# Designing a minibinder for a DUF1653 domain-containing protein from Sellimonas

Target sequence: MGREIPEKGQYYRHFEGEIYRILAVARHTETLEELVIYEGMYGDHPVYAKPLPMFMSKAEPGKFPESSQEYLFEKIAEPNEGCPFQPDRKEGKSHEDDEKSVQLLLAFLELGKNEEKLAFLQRHRSELDDQLLESIAQSLDFTEKSGDLYFRILDIEKYLQTLIKYERRR

Starting binder: RLRILLRLLSRREGELEYELEVRDVDEDGNPVASMRVRFRVSARRGGVKSAIFMIIQLVVRLYRRMRRARRRRAQ

Modelled complex:
């Protein structure tokens, strides 16, 4: 009937088959909306966030007819397939770089004008990493191509130049 | 003007708690609207950076949608 609220440390299977682990349930202090924060138990353990009602929702009928799962995410007792036993993913000496990357993201998101965003990217090219650039692209609703970091940066800058050109013609 | 603040609230035994605040300020620098979210992240497994980035993106995107809706009403 009523489903349990996800709790940190629990594992869930997405109806597409991938396994996720709950990292946190966050609360929006203004609206009191709760967000489920979870990581994929694959690859580099990508982290996602989804509003609690959406996380608890039913899977769309017919989207994956091979799935026997009623809900988008269903709780499982332990991971038992598709994901190796907890890989050792110790980062070397990346703590300082992580803090810098967070501050760069915050600074970028504060910018209102596309000209400022372009200048920011040009100024900080050597300080961008894959995750930071991915977040920047998402903030611009820009669909990235797979590829070398340098060319991904240039692609985003070109996109911004195009946006700036259209703004000036008005 | 948008201002975005991330603050570490506590750190214990591989768990970090943050507060993210997105605020809009007027020409004089006074806050006119804001959104705050608190969340915890496990530092034991890596992925803290990814979690923080994801949450920042979701909150800012939500805030901008709300701000856009407000501006349409105000015009």
């Amino acid at each position: 009937m009523g489903r349990e609220i996800p709790e940190k440390g629990q594992y869930y299977r997405h109806f597409e088959g991938e396994i996720y682990r709950i990292l946190a349930v966050a609360r929006h202090t203004e609206t009191l909306e709760e967000l489920v924060i979870y990581e994929g138990m694959y690859g580099d353990h990508p982290v996602y966030a989804k509003p609690l009602p959406m996380f608890m929702s039913k899977a769309e009928p017919g989207k994956f007819p091979e799935s026997s799962q009623e809900y988008l995410f269903e709780k499982i007792a332990e991971p038992n397939e598709g994901c190796p036993f907890q890989p050792d993913r110790k980062e070397g000496k990346s703590h300082e770089d992580d803090e810098k990357s967070v501050q760069l993201l915050l600074a970028f998101l504060e910018l209102g004008k596309n000209e400022e965003k372009l200048a920011f990217l040009q100024r900080h090219r050597s300080e961008l990493d894959d995750q930071l650039l991915e977040s920047i692209a998402q903030s611009l609703d820009f669909t990235e191509k797979s590829g070398d970091l340098y060319f991904r940066i240039l692609d985003i800058e070109k996109y911004l130049q195009t946006l700036i050109k259209y703004e000036r013609r008005r | 003007r948008l201002r975005i603040l991330l603050r570490l609230l506590s750190r214990r035994e591989g768990e970090l708690e943050y507060e993210l605040e997105v605020r809009d300020v007027d020409e004089d620098g006074n806050p006119v609207a804001s959104m705050r979210v608190r969340f915890r992240v496990s530092a034991r497994r890596g992925g803290v950076k990814s979690a923080i980035f994801m949450i920042i993106q979701l909150v800012v995107r939500l805030y901008r949608r709300m701000r856009r809706a407000r501006r349409r009403r105000a015009q």

Every structure here is a computed model of target and binder, and every binding outcome is predicted rather than measured.

## Trial 1

What happens with M to D at position 35, a binder strand residue with no lasting target contact? The design scores about level with the start, which remains the baseline. D35 rests against the target's E30, pairing like charges, and that repulsion may offset packing gained along the binder's helix.

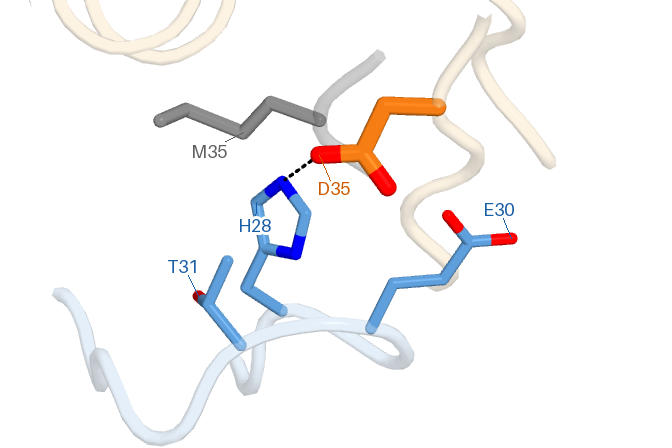
M to D at position 35, with the old side chain gray, the new one orange and target residues H28, E30 and T31 blue. In every panel, a dashed line is a polar contact in that particular model; the description keeps to bonds found in a majority of the models.

## Trial 2

The binder's L2 grazes target L109 and E110 from the first strand, while its helical I55 has no steady partner. How do L to G at position 2 and I to L at position 55 fare? Together they are predicted to impair binding and are dropped. The complex cannot be modeled reliably. Flexible glycine may loosen the strand, but neither swap is tested alone.

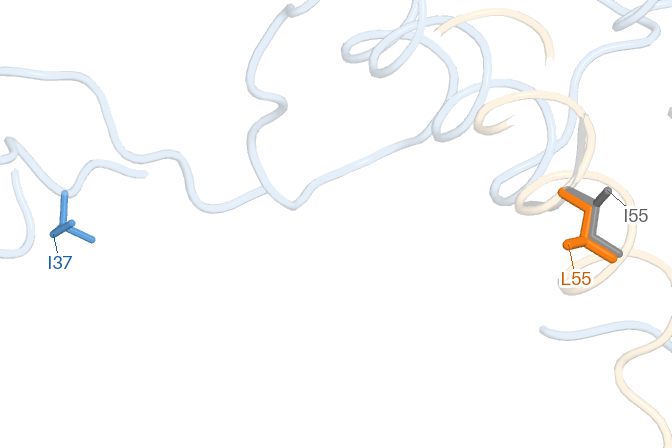
I to L at position 55, with target residue I37.

## Trial 3

What about S to D at position 34, on a strand and without regular target contact, plus I to W at position 52, where the helix meets target V102? This design scores far below the baseline and is discarded. No dependable pose emerges. Bulky tryptophan might crowd the interface, though aspartate, which suits strands poorly, could also be responsible.

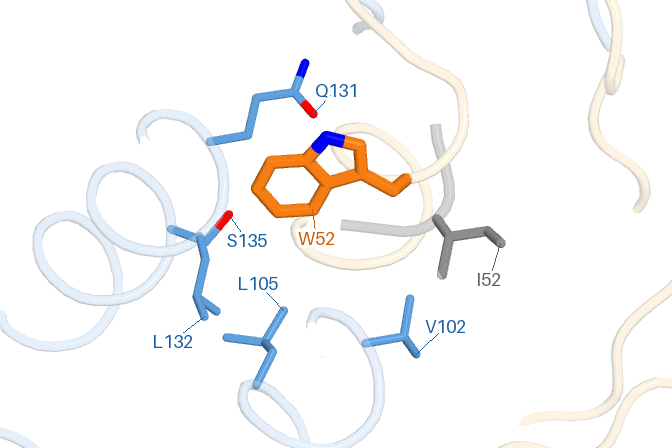
I to W at position 52, laid onto the earlier pose beside target V102, L105, Q131, L132 and S135.

## Trial 4

Does L to Y at position 8 matter, given that this first-strand leucine has no consistent target contact? The variant is expected to be a stronger binder and becomes the baseline. The pose shifts, Y8 hydrogen-bonds to target E18, and the binder's L2 settles against target E110. Tyrosine's reach and hydroxyl probably suit this polar surface better than leucine does.

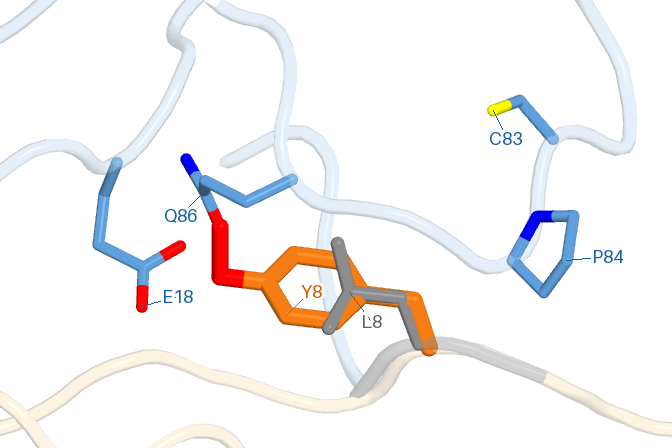
L to Y at position 8, overlaid in the new pose with target E18, C83, P84 and Q86.

## Trial 5

Late in the binder's helix, A69 has no stable target partner. What does A to E at position 69 do? Predicted binding hardly changes, so the baseline stays. Glutamate finds no partner either, which likely explains why its charge matters little.

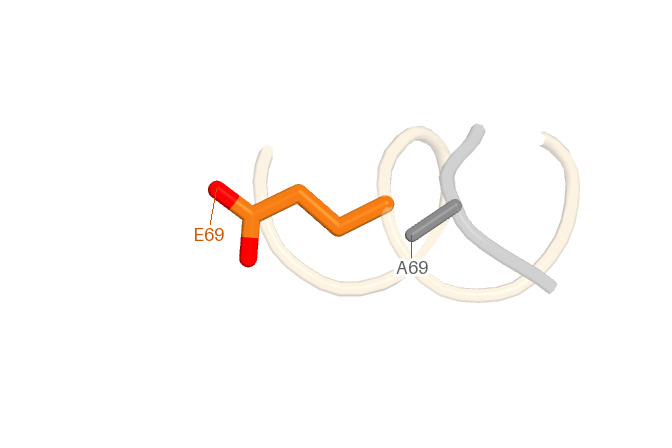
A to E at position 69, with no target residue near enough to draw.

## Trial 6

The binder's L2 now lies against target E110, while its helical V59 lacks steady contact. What follows from L to M at position 2 with V to L at position 59? The pair is superior by the score and joins the baseline. M2 still meets E110, and L59 remains unengaged. Elsewhere, binder Q57 gains packing with target L109 but loses a bond to target S135, and binder R64 hydrogen-bonds to the backbone of target L111. The helix may sit better, though neither swap can be credited alone.

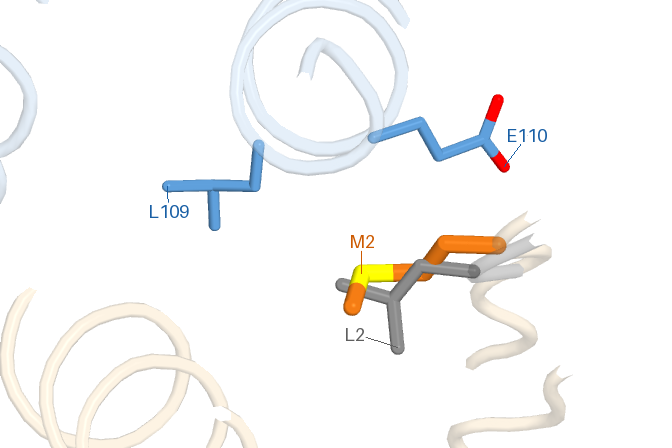
L to M at position 2, with target L109 and E110.

## Trial 7

On the first strand, binder R11 contacts target E16, G17 and E18 and forms a salt bridge with E66. On the helix, M54 brushes target S135 and Q138. What comes of R to N at position 11 with M to D at position 54? The result is a poorer predicted binder and is set aside. The pose shifts, and N11 holds none of arginine's contacts. Losing a long, positive side chain beside acidic residues is a plausible cause, but aspartate may also weaken the helix.

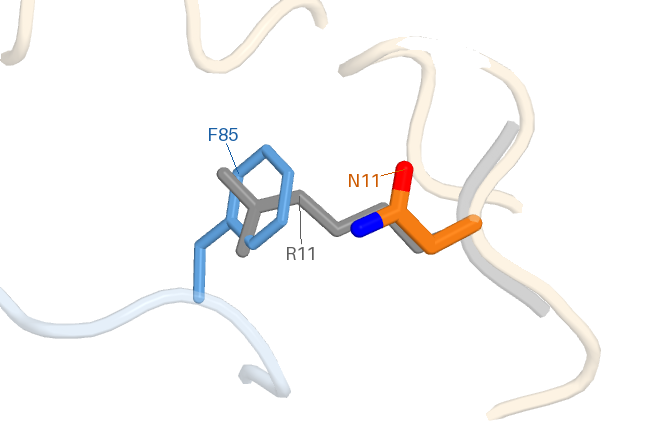
R to N at position 11, overlaid in the new pose with target F85.

## Trial 8

In the binder's helix, Q57 lies against target L109 and S135 and hydrogen-bonds to Q138 and S139. Binder R61 touches target S139, bonds to the Q138 backbone and pairs with D141. How do Q to V at position 57 and R to K at position 61 compare? They are predicted to improve binding, and both enter the baseline.

In a shifted pose, V57 nestles against target S135, Q138 and S139, K61 keeps the backbone bond and salt bridge, and binder F53 gains contact with S135. Compact valine may let the helix fit well enough to outweigh glutamine's lost hydrogen bonds, although lysine could contribute too.

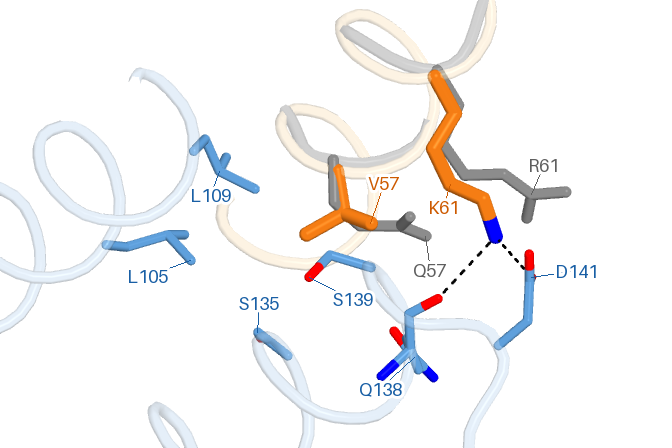
Q to V at position 57 and R to K at position 61, overlaid in the new pose with target residues including S135, Q138, S139 and D141.

## Trial 9

Binder R3 skims target E110, and binder Y18, on the second strand, rests on target P84 and bonds to its backbone. What is the effect of R to Q at position 3 with Y to M at position 18? The design scores about the same, leaving the baseline in place. Q3 still skims E110, but M18 loses P84 as the pose moves. The contacts do not explain why this costs so little.

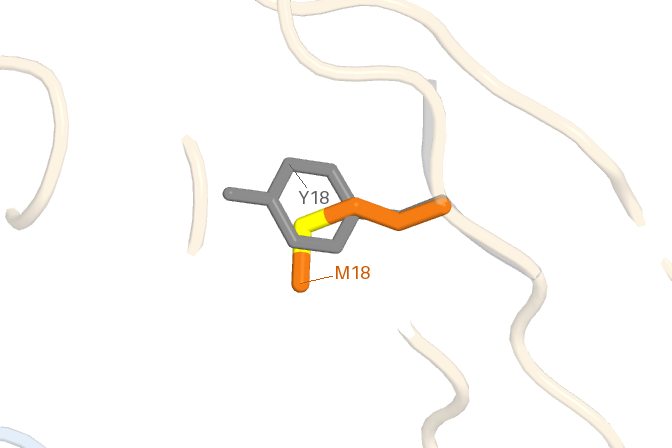
Y to M at position 18, overlaid in the new pose with no target residue close enough to show.

## Trial 10

Binder I4 sits against target L106, L109 and E110, with a backbone hydrogen bond to E110, while E21 on the binder's second strand has no regular partner. What if I to V at position 4 accompanies E to L at position 21? Expected binding is similar, and neither swap is kept. The pose shifts and V4 loses only L109, while L21 stays unengaged. Valine, also branched and suited to strands, probably preserves what matters here.

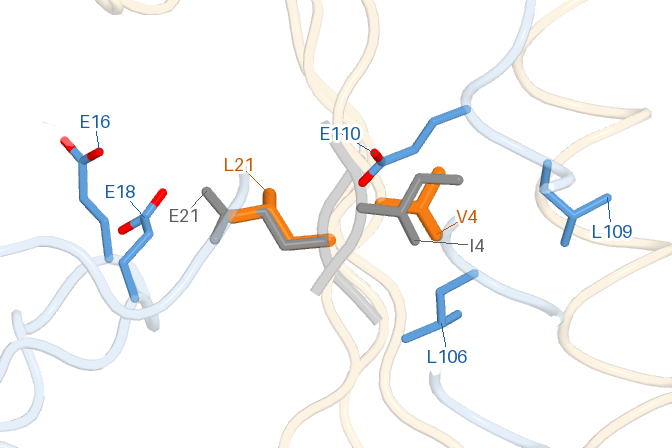
I to V at position 4 and E to L at position 21, overlaid in the new pose with target E16, E18, L106, L109 and E110.

## Trial 11

Do L to F at position 9 and E to A at position 21, both strand sites without lasting target contact, change anything? By the score they make little difference, and the baseline holds. In the altered pose F9 only grazes target R13 and A21 has no partner, apparently too little to matter.

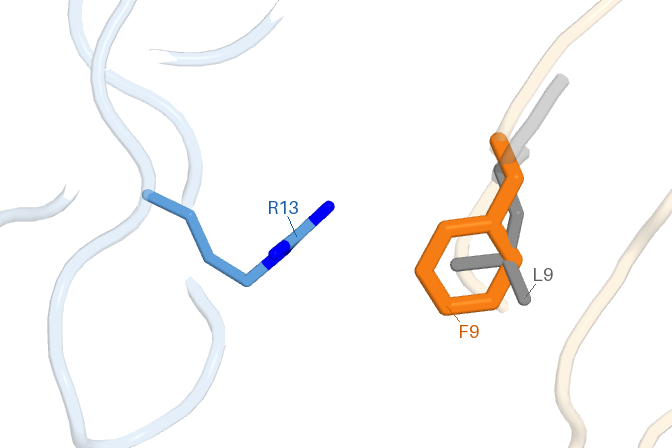
L to F at position 9, overlaid in the new pose with target R13.

## Trial 12

Early in the binder's helix, K49 forms salt bridges with target D98 and D129, hydrogen-bonds to S101 and touches F85 and Q131. How does L to M's neighbor in chemistry, leucine, fare here, with K to L at position 49? It is a comparable predicted binder, so the baseline keeps lysine. L49 leans on target D98 and Q131 without the polar bonds, while a shifted pose returns binder Y8 to target E18. The salt bridges may contribute little overall, as is common near water.

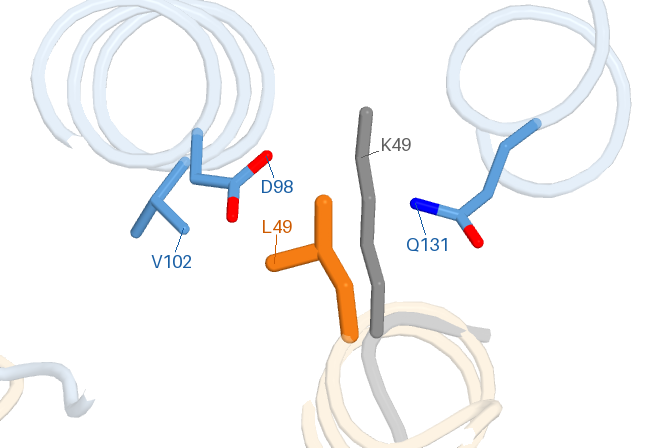
K to L at position 49, overlaid in the new pose with target D98, V102 and Q131.

## Trial 13

A helical turn beyond K49 and its salt bridges, binder F53 lies among target F85, S101, V102, L105, Q131, L132 and S135. Where do K to R at position 49 and F to M at position 53 lead? The design scores alongside the baseline and is not adopted. The pose moves, R49 retains both salt bridges, and M53 still reaches S101, V102, L105 and L132. Methionine seems to cover the hydrophobic core of this patch, though arginine could be masking a loss.

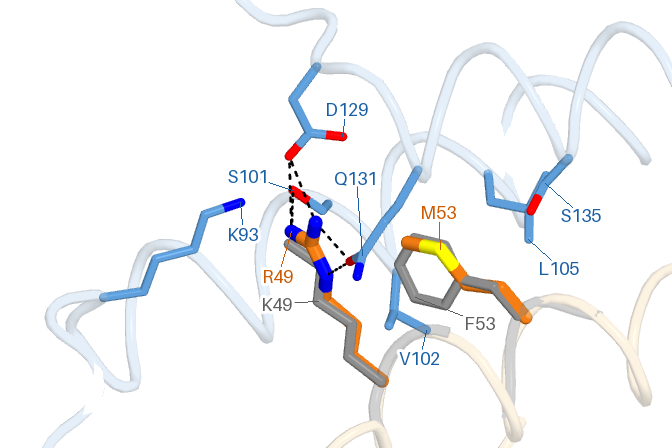
K to R at position 49 and F to M at position 53, overlaid in the new pose with target residues including S101, V102, L105, D129 and Q131.

## Trial 14

What does K to P at position 49 do in place of the lysine that pairs with target D98 and D129? Predicted binding is essentially unchanged, as is the baseline. P49 makes no steady contact, but the binder shifts so that its R44 pairs with D98, perhaps compensating. Proline is also easier to accommodate near the start of a helix.

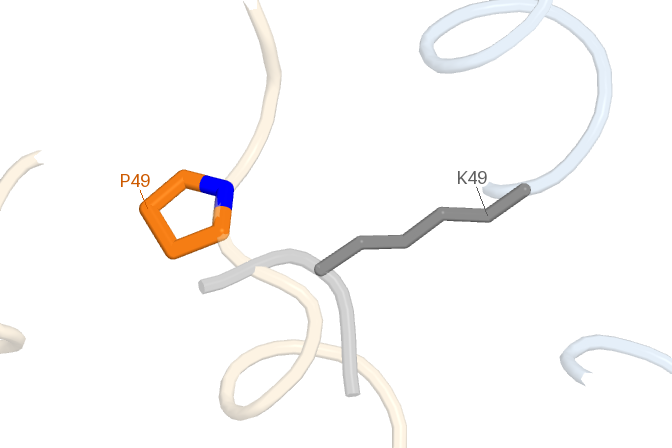
K to P at position 49, overlaid in the new pose with no target residue within drawing range.

## Trial 15

And K to T at position 49, exchanging the same salt-bridging lysine for a short polar residue? The variant roughly ties with the baseline and is not retained. T49 touches target F85 and Q131 without salt bridges, further suggesting that this site does not need a charge.

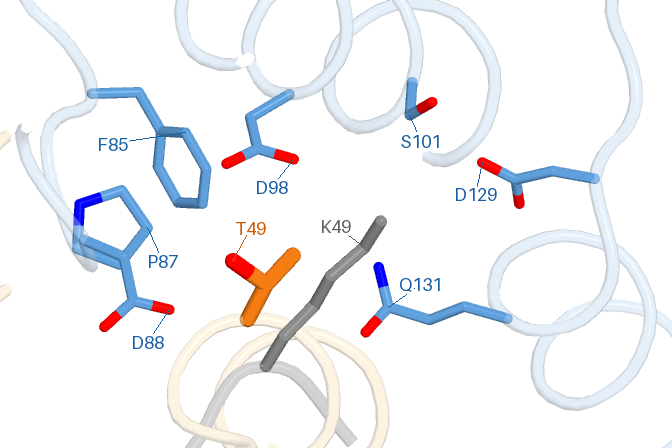
K to T at position 49, with target residues including F85, D98, D129 and Q131.

## Trial 16

Binder R1 brushes target E110, and binder R11 now rests on target P87. What results from R to K at position 1 with R to I at position 11? The design is expected to bind about as well, and the baseline stands. In the shifted pose K1 has no stable partner, and I11 lightly touches target Y11 and M41. Arginine had already left its acidic partners of trial 7, which may explain why it is replaceable here.

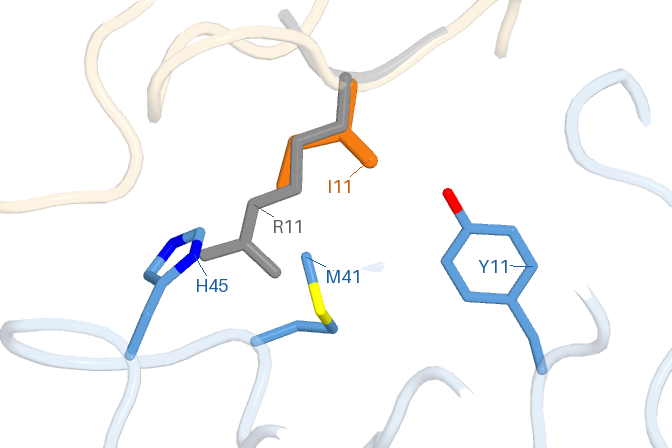
R to I at position 11, overlaid in the new pose with target Y11, M41 and H45.

## What this target wants from a binder

The best design comes from trial 8 and scores far above the start, with a confidently modeled interface. It carries L to M at position 2, L to Y at position 8, Q to V at position 57, V to L at position 59 and R to K at position 61.

Final binder: RMRILLRYLSRREGELEYELEVRDVDEDGNPVASMRVRFRVSARRGGVKSAIFMIIVLLVKLYRRMRRARRRRAQ

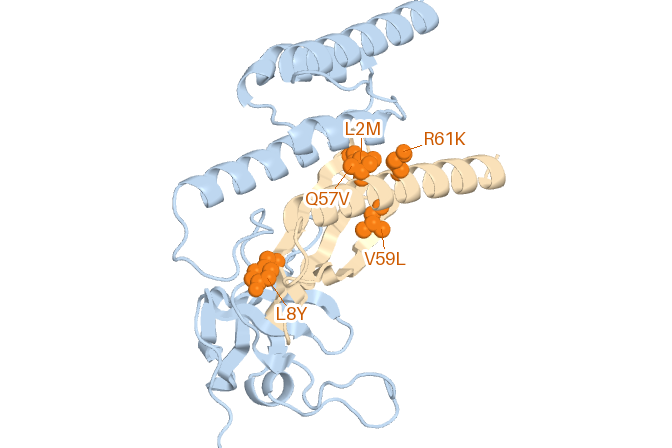
The final complex, with the target pale blue, the binder pale orange and side chains that differ from the start as orange spheres.

The predictions favor a hydrophobic helix face, with binder F53, I56 and V60 covering target V102, L105, L106, L109 and L132. Beside it they favor compact V57 together with K61, whose positive charge meets target D141, while binder R64 bonds to the target backbone at L109 and L111.

On the binder's strands, they favor a branched hydrophobic residue at position 4, whose backbone bonds to target E110, and tyrosine at position 8. That tyrosine is the only gain traced to a single swap, although its target partner changes from E18 to N80. Position 49, despite its many contacts, accepts very different side chains.

The combinations to avoid are glycine at 2 with leucine at 55, asparagine at 11 with aspartate at 54, and above all aspartate at 34 with tryptophan at 52. In each, the predicted loss could come from either swap or both.